The target was a polymerase nucleotidyl transferase domain-containing protein from the Parcubacteria group.

Target sequence: MSEKEKTSQIIKETLIKNGADFVALFGSFARGNEKAGSDVDILVNFKKPISLFDHAGIEIDLENKTGRKVDLVTEKSLSKYMRPFIMNELVTLYEGR

Starting minibinder: SLERYLALVKSLMSILREYLELVKGDPEKAERVREALEYLSREEERIENGEEPERDKEYGEFAAEVALKGRQEVKYVRRQ

Predicted starting complex, target first:
């Protein structure tokens, strides 16, 4: 399994365990041009609202498991100005419908 | 678990220290960062001394908010 596939699997499994019903990549990982030091940009939706403290905890857990800095963004926090750009490049990892 | 909570506290402090370096020339932002660090430092100290952490909900949310937003600013600066 490639490093990208291992990273994606870790992200999916961790977020599902924490109550996510949607998980996708954006940014360099979604475009396939990530470098060794690239952050992982993740768009997520949680079934139930989570506190900012729990959000930070999940983000840090992902960083420890993947070895990369992680930007975990919820749909609710997504800037309306960035939304069209992000939505056009999503690579969906999990959709629990 | 208490061990996992301590790890989170330490990680947020690390993020905040990095952000403080970015904003130390902005008194309002720097004060918010120092306030968040002060709370988290007390949580760390309590746990390491065998005491119960305070787990203050409002200060916990405040510290997380400052850390997460600060992390975004640091990422933005470093990508330019």
């Amino acid at each position: 399994m490639s490093e990208k596939e291992k990273t994606s699997q870790i992200i999916k499994e961790t977020l599902i365990k924490n109550g996510a019903d949607f998980v996708a990549l954006f940014g360099s990982f979604a475009r396939g041009n990530e470098k060794a030091g690239s952050d992982v940009d993740i768009l997520v939706n949680f079934k139930k609202p989570i506190s900012l403290f729990d959000h930070a905890g999940i983000e840090i857990d992902l960083e420890n498991k993947t070895g990369r800095k992680v930007d975990l963004v919820t749909e609710k926090s997504l800037s309306k100005y960035m939304r069209p750009f992000i939505m056009n490049e999503l690579v969906t990892l999990y959709e629990g419908r | 678990s208490l061990e996992r909570y301590l790890a989170l506290v330490k990680s947020l402090m690390s993020i905040l220290r990095e952000y403080l370096e970015l904003v130390k020339g902005d008194p309002e932002k720097a004060e918010r960062v120092r306030e968040a660090l002060e709370y988290l430092s007390r949580e760390e100290e309590r746990i390491e001394n065998g005491e119960e952490p305070e787990r203050d909900k409002e200060y916990g949310e405040f510290a997380a908010e400052v850390a997460l937003k600060g992390r975004q600013e640091v990422k933005y600066v470093r990508r330019q």

Nothing was measured in the laboratory: all structures and effects on binding are a model's predictions.

The first round made the mutation G60L, which gave a better predicted binder. Gly60, in the binder's third helix, had only grazed the target's Phe53, whereas leucine packed against it. A nonpolar side chain where there had been none probably covered more of the aromatic ring, and G60L was carried forward.

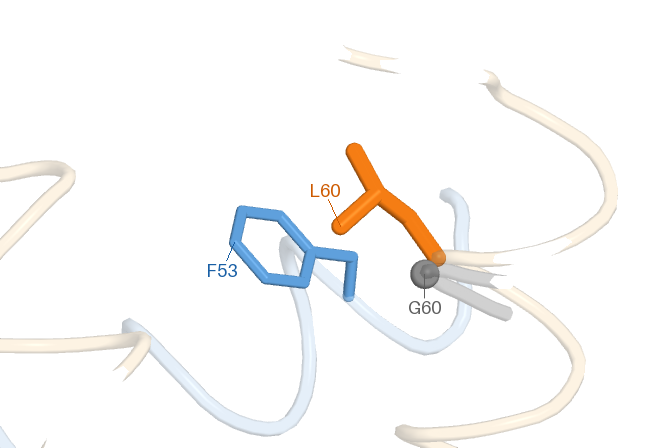
G60L beside target Phe53, with the old side chain in gray, the new one in orange and target residues in blue. These views use one predicted model apiece and draw its polar contacts as dashes; only those that persist from model to model count as bonds in the text.

Round 2 combined L8Y, L60G and L68S, and the set was predicted to be neutral. The binder sat differently on the target. In its first helix, Leu8 had lain against target Phe53 and Gly57, while Tyr8 met Leu52, Ala56 and Glu59. Gly60 only brushed target Leu52, and Ser68 exchanged the leucine's packing for a hydrogen bond to target Ser77. The new contacts may have offset the lost ones, but the mutations were not kept.

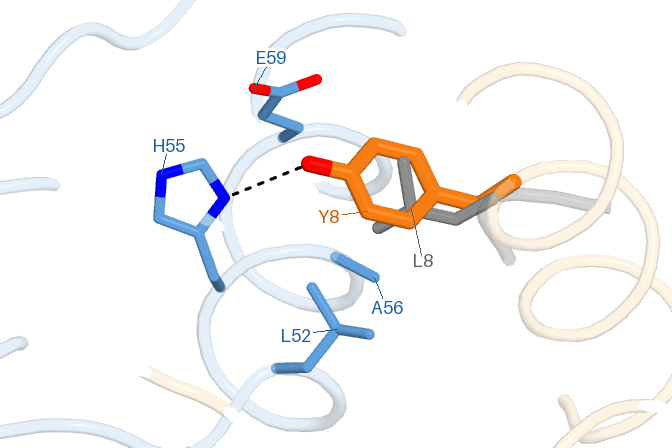
L8Y with target Leu52, His55, Ala56 and Glu59, the old binder superimposed on the new pose.

In round 3, K75N and R78E left predicted binding about the same. Binder Lys75 had formed salt bridges with target Asp39, Asp41 and Asp71; asparagine hydrogen-bonded to target Lys69 instead. At position 78, glutamate turned a like-charge approach to that same lysine into a salt bridge. An electrostatic gain seems to have balanced a loss, and neither mutation was retained.

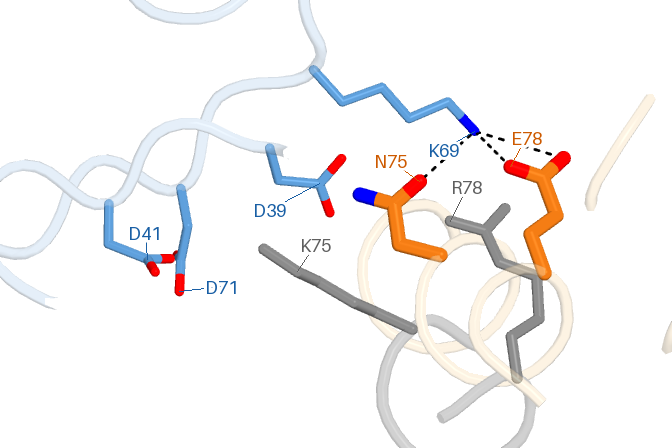
K75N and R78E with target Asp39, Asp41, Lys69 and Asp71.

Round 4 tested E65Y, which was predicted to be neutral. Glutamate and tyrosine at this third-helix position both rested against target Leu52, so the ring found no new partner. The best design so far still carried only G60L.

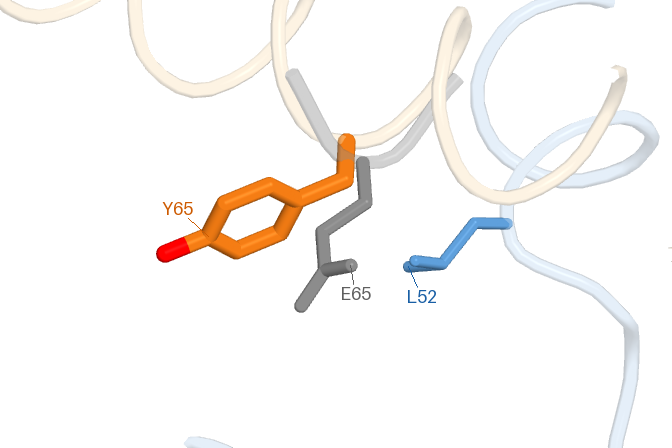
E65Y next to target Leu52.

With R4V, L8M and E61R, round 5 produced a far poorer predicted binder, which could not be placed reliably on the target and was discarded. Binder Arg4 had made no consistent contact, and Leu8 had packed against target Phe53 and Gly57. Binder Glu61 had hydrogen-bonded to target Ser51 and to the backbone of Leu52 and Phe53. Arginine cannot accept hydrogen bonds as a carboxylate does, which offers one explanation, although the three mutations were not separated.

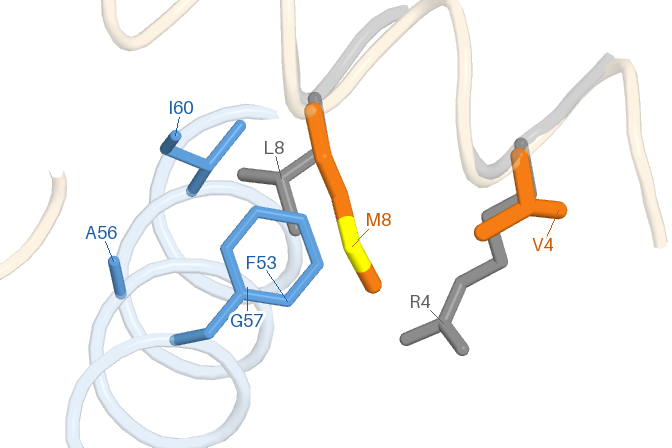
L8M and R4V, overlaid on the earlier pose, with target Phe53, Ala56, Gly57 and Ile60.

Round 6 paired E61T with R71V, and the variant was predicted to bind far more weakly. No dependable binding mode emerged, and the pair was dropped. Threonine is probably too short to reproduce the hydrogen bonds of binder Glu61, and valine cannot form the salt bridges that joined binder Arg71 to target Glu59 and Glu63. Either loss could have contributed.

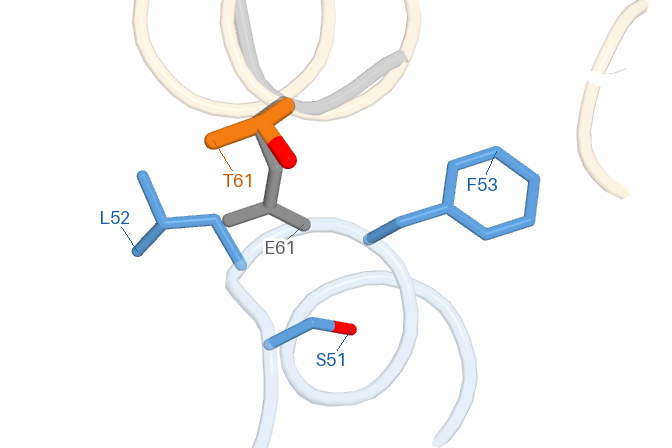
E61T, overlaid on the earlier pose, with target Ser51, Leu52 and Phe53.

E61T returned alongside R71L in round 7, a combination predicted to be strongly deleterious. The binder's placement was again uncertain. Leucine offers more nonpolar surface than valine but no charge for the target's glutamates, and it did not rescue the design. These mutations were also set aside.

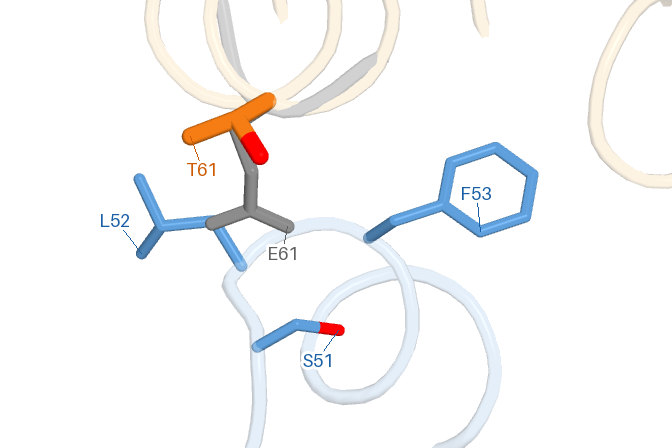
E61T from the E61T and R71L variant, set in the earlier pose beside target Ser51, Leu52 and Phe53.

Round 8 introduced I47V, with no appreciable change in predicted binding. This position lies in the binder's second helix, where neither side chain made lasting contact with the target. The salt bridge from binder Lys75 to target Asp39 disappeared, for no reason evident in the local contacts. Ile47 stayed.

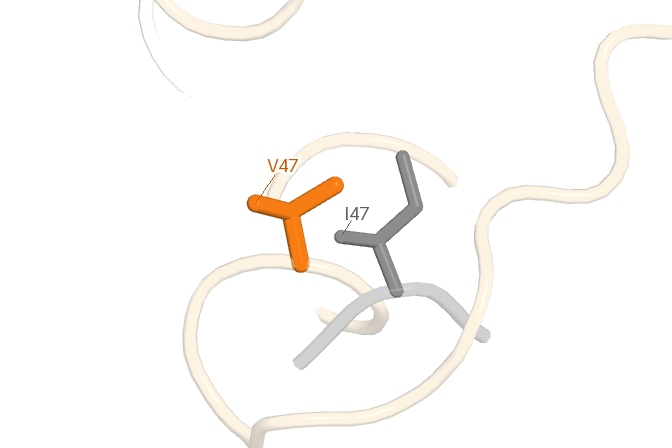
I47V, with no target residue near enough to be drawn.

In round 9, E61Q alone gave a poorer predicted binder, with no well-defined complex, and was rejected. Glutamine has nearly the shape of glutamate but replaces the charged carboxylate with a neutral amide. Target Leu52 and Phe53 lie at the start of a helix, where exposed backbone NH groups generally favor a negative partner. The result suggests that binder Glu61 suited this site through its charge as well as its reach.

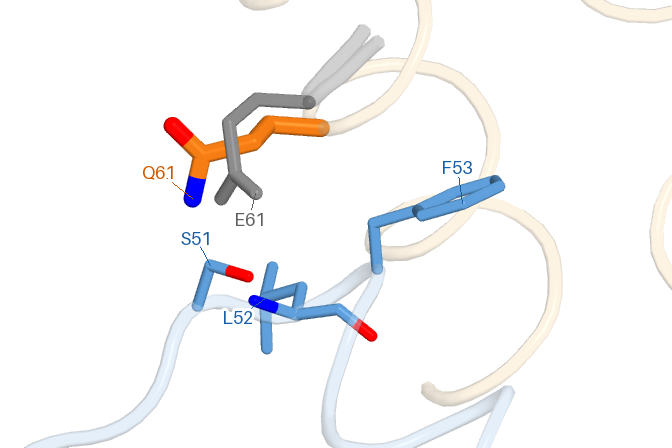
E61Q with target Ser51, Leu52 and Phe53.

The mutations of round 10, E61L and Q72K, were predicted to weaken binding greatly and were not adopted. Leucine has no polar group to take over the hydrogen bonds of binder Glu61, and lysine replaced a glutamine that had hydrogen-bonded to target Asp71. A lysine might in principle pair with that aspartate, but the modelled complex was too uncertain to show what either new residue did.

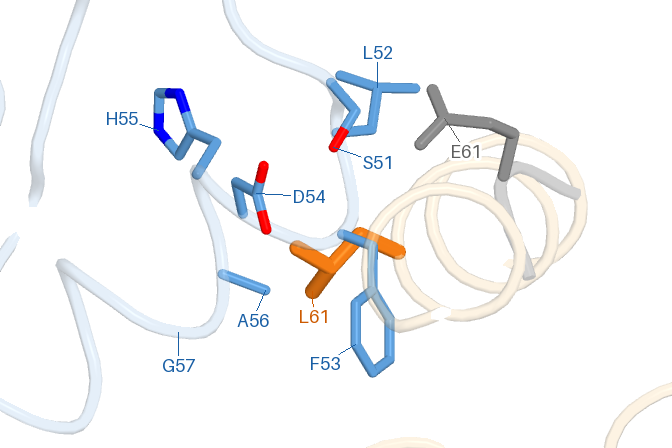
E61L, overlaid on the earlier pose, with the target segment from Ser51 to Gly57.

Round 11 made R71V by itself, and this design was predicted to bind far more weakly. It lacked a convincing position on the target, so Arg71 was retained. Arginine's long, positive side chain had reached target Glu59 and Glu63, and valine has neither the length nor the charge. This mutation was thus enough for a large predicted loss even with binder Glu61 intact.

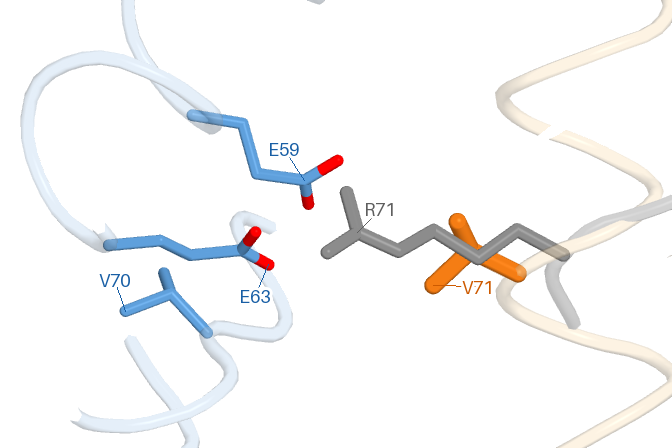
R71V with target Glu59, Glu63 and Val70.

L12Y, in round 12, was predicted to be deleterious. Leu12 in the binder's first helix had packed against target Phe53. The larger, hydroxyl-bearing tyrosine may have fitted that nonpolar contact badly, though there was no trustworthy structure to confirm it. The leucine was kept.

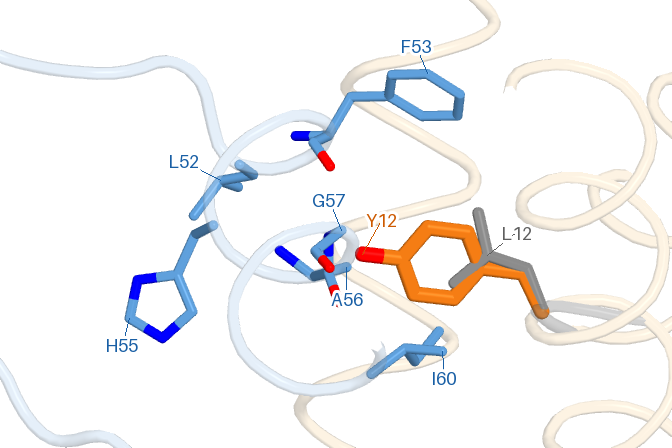
L12Y, overlaid on the earlier pose, with target residues including Phe53, Ala56 and Ile60.

Round 13 brought together L8I, E65Y and V66I and yielded a far better predicted binder. Ile8 preserved the leucine's contacts with target Phe53 and Gly57 and added Ala56 and Ile60. Tyr65 lay against target Leu52 as glutamate had, and position 66 made no regular contact before or after. Elsewhere, binder Arg4 now packed against target Gly57 and hydrogen-bonded to its backbone, and binder Leu12 reached target Ala56. In exchange, binder Ala64, Leu68 and Arg71 lost contact with target Phe53, Ala56 and Glu63, respectively.

A closer fit of the first helix around the branched isoleucine is a plausible reading, particularly as E65Y alone had been neutral. However, L8I was not isolated, and the mutations may have acted together. All three joined G60L in the best design so far.

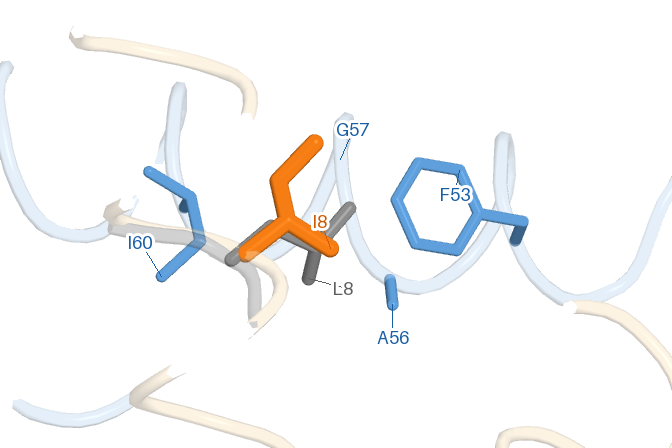
L8I with target Phe53, Ala56, Gly57 and Ile60, the old binder superimposed on the new pose.

Round 14 applied I8K, L60N and A64E, which together were predicted to be strongly deleterious. Binder Ile8 and Leu60 had both touched target Phe53, and Ala64 had sat against target Leu52. Burying charged or polar groups on such a surface strips them of water without offering replacement partners, which probably explains why no reliable complex was found. The set was discarded.

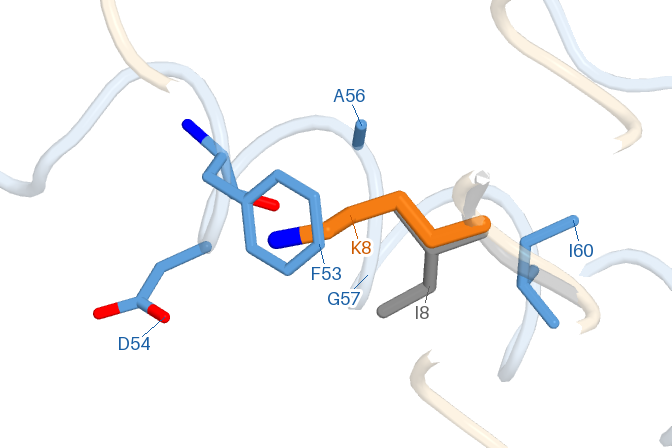
I8K, overlaid on the earlier pose, with target Phe53, Asp54, Ala56, Gly57 and Ile60.

In round 15, Y76M made the design a much poorer predicted binder. Tyr76, near the end of the third helix, had packed against target Tyr81 and Met82, whereas methionine found no stable contact. Binder Gln72 also lost its hydrogen bonds to the backbone of target Ser77 and Ser79, and binder Arg79 left target Phe85. The rigid ring may have seated this end of the helix in a way that a flexible chain could not. Tyr76 remained.

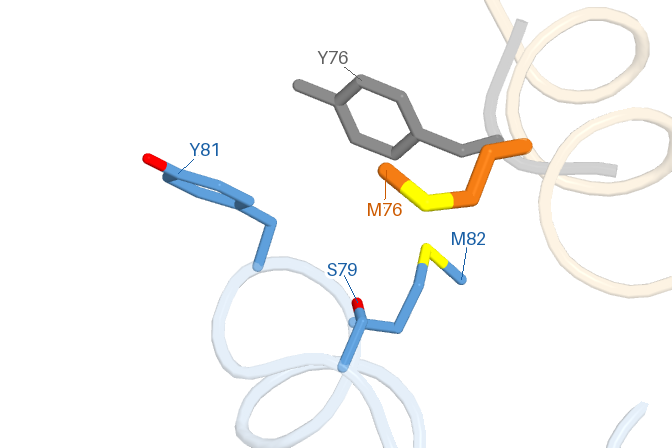
Y76M with target Ser79, Tyr81 and Met82.

The variant of round 16, carrying E61L, L68Q and R79Y, was predicted to bind far more weakly. Leu61 scarcely reached target Leu52 and lacked the glutamate's hydrogen bonds to the target backbone. Gln68 hydrogen-bonded to target His55 in place of packing against it and Leu52. Tyr79 kept the arginine's contacts with target Met82 and Phe85 and added a hydrogen bond to Glu89.

Binder Gln72 and Lys75 gained contacts too, but Lys75 lost its salt bridge to target Asp39, and binder Leu12 came away from target Phe53 and Ala56. The new hydrogen bonds apparently could not repay the losses around target Leu52 and Phe53. No single mutation could be blamed, and none was kept.

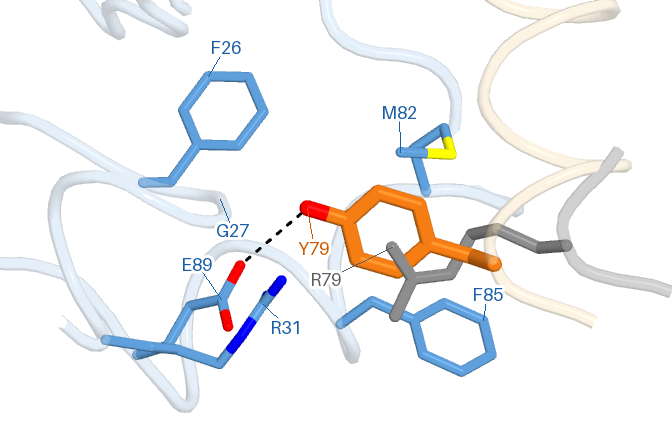
R79Y with target residues including Arg31, Met82, Phe85 and Glu89.

Round 17 combined N49K with Y65R, and the design was predicted to bind more tightly. Position 49, in the second helix, had no persistent target contact as either residue, and Arg65 packed against target Leu52 as tyrosine had. These contacts do not explain the gain. Both mutations added positive charge, which might complement the target's acidic residues from a distance, but neither was tested alone. Both entered the best design so far.

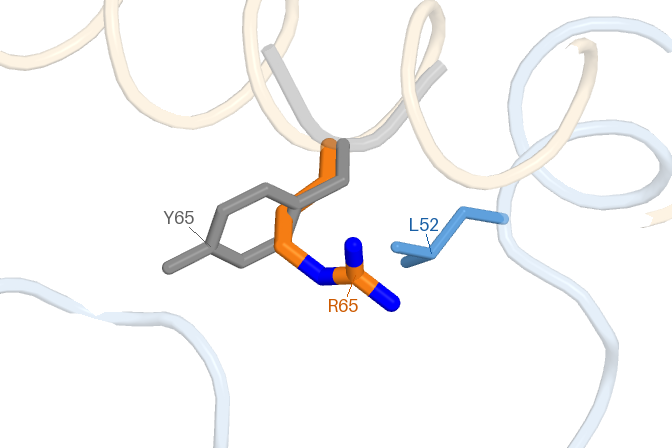
Y65R next to target Leu52.

R71K and Q72M, in round 18, gave a far poorer predicted binder. Arg71 had by now been forming salt bridges with target Glu59 and Asp71; lysine paired with Glu59 and Glu63 and hydrogen-bonded to the backbone of target Val70. Met72 only skimmed target Asp71 and could not replace the glutamine's hydrogen bonds to the backbone of target Ser77 and Ser79. Binder Ala64 regained target Phe53, but the first helix lost contacts with target Ala56 and its hydrogen bond to Gly57. Preserving the charge at position 71 was not sufficient in this pair, which was dropped.

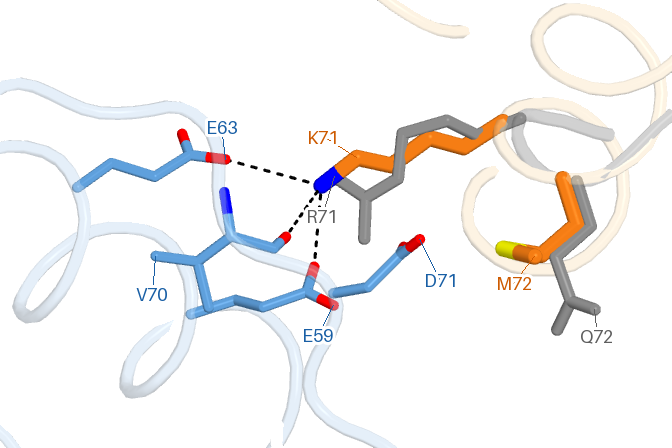
R71K and Q72M with target Glu59, Glu63, Val70 and Asp71, the old binder superimposed on the new pose.

Round 19 tested L68V, which was predicted to be strongly deleterious. Binder Leu68 had packed against target Leu52 and His55, but valine held neither, and binder Arg79 lost its contact with target Phe85. Valine is also hydrophobic but one carbon shorter, so the likely shortcoming was reach. Leu68 was retained.

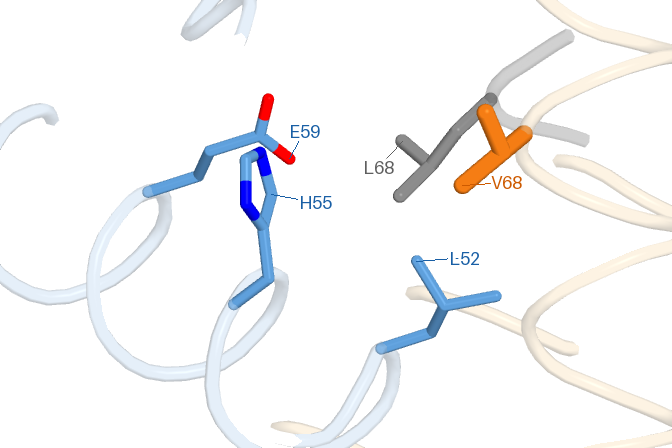
L68V with target Leu52, His55 and Glu59.

The best design overall came from round 17. It carried L8I, N49K, G60L, E65R and V66I, had a confidently modelled interface, and was a far better predicted binder than the starting design.

Final sequence: SLERYLAIVKSLMSILREYLELVKGDPEKAERVREALEYLSREEERIEKGEEPERDKEYLEFAARIALKGRQEVKYVRRQ

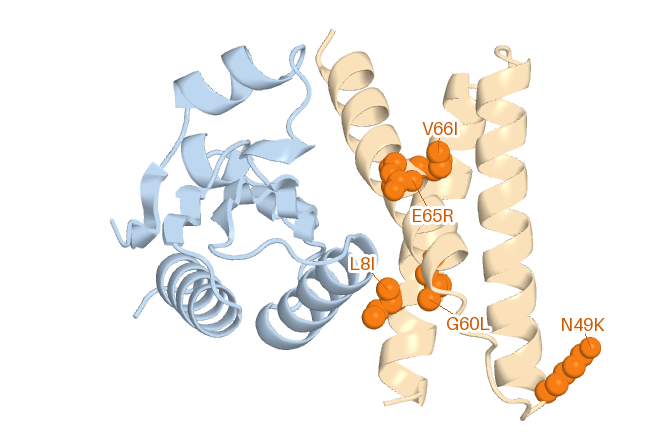
The final complex, with the target in pale blue, the binder in pale orange and the side chains that differ from the start as orange spheres.

The predictions favored a binder that covered the target's nonpolar helical surface at Leu52, Phe53, Ala56, Gly57 and Ile60 with aliphatic side chains. Binder Ile8, Leu12, Leu60, Ala64 and Leu68 supplied these, and size mattered: leucine was preferred to glycine at 60, to tyrosine at 12 and to valine at 68. Farther along, the aromatic Tyr76 was favored against target Tyr81 and Met82.

Around this packing, the predictions favored glutamate at binder position 61, facing the backbone of target Leu52 and Phe53, and arginine at 71, facing target Glu59 and Asp71. Binder Gln72 added hydrogen bonds to the target backbone and Lys75 met the target's aspartates, though neither was tested alone and Lys75 was replaceable in one pairing. Binder position 65 accepted quite different long side chains. The changes to avoid, on these predictions, were removing the charge at 61 or 71, shortening Leu68, enlarging Leu12 to tyrosine, giving up the ring at 76, and crowding polar groups onto the target's nonpolar patch.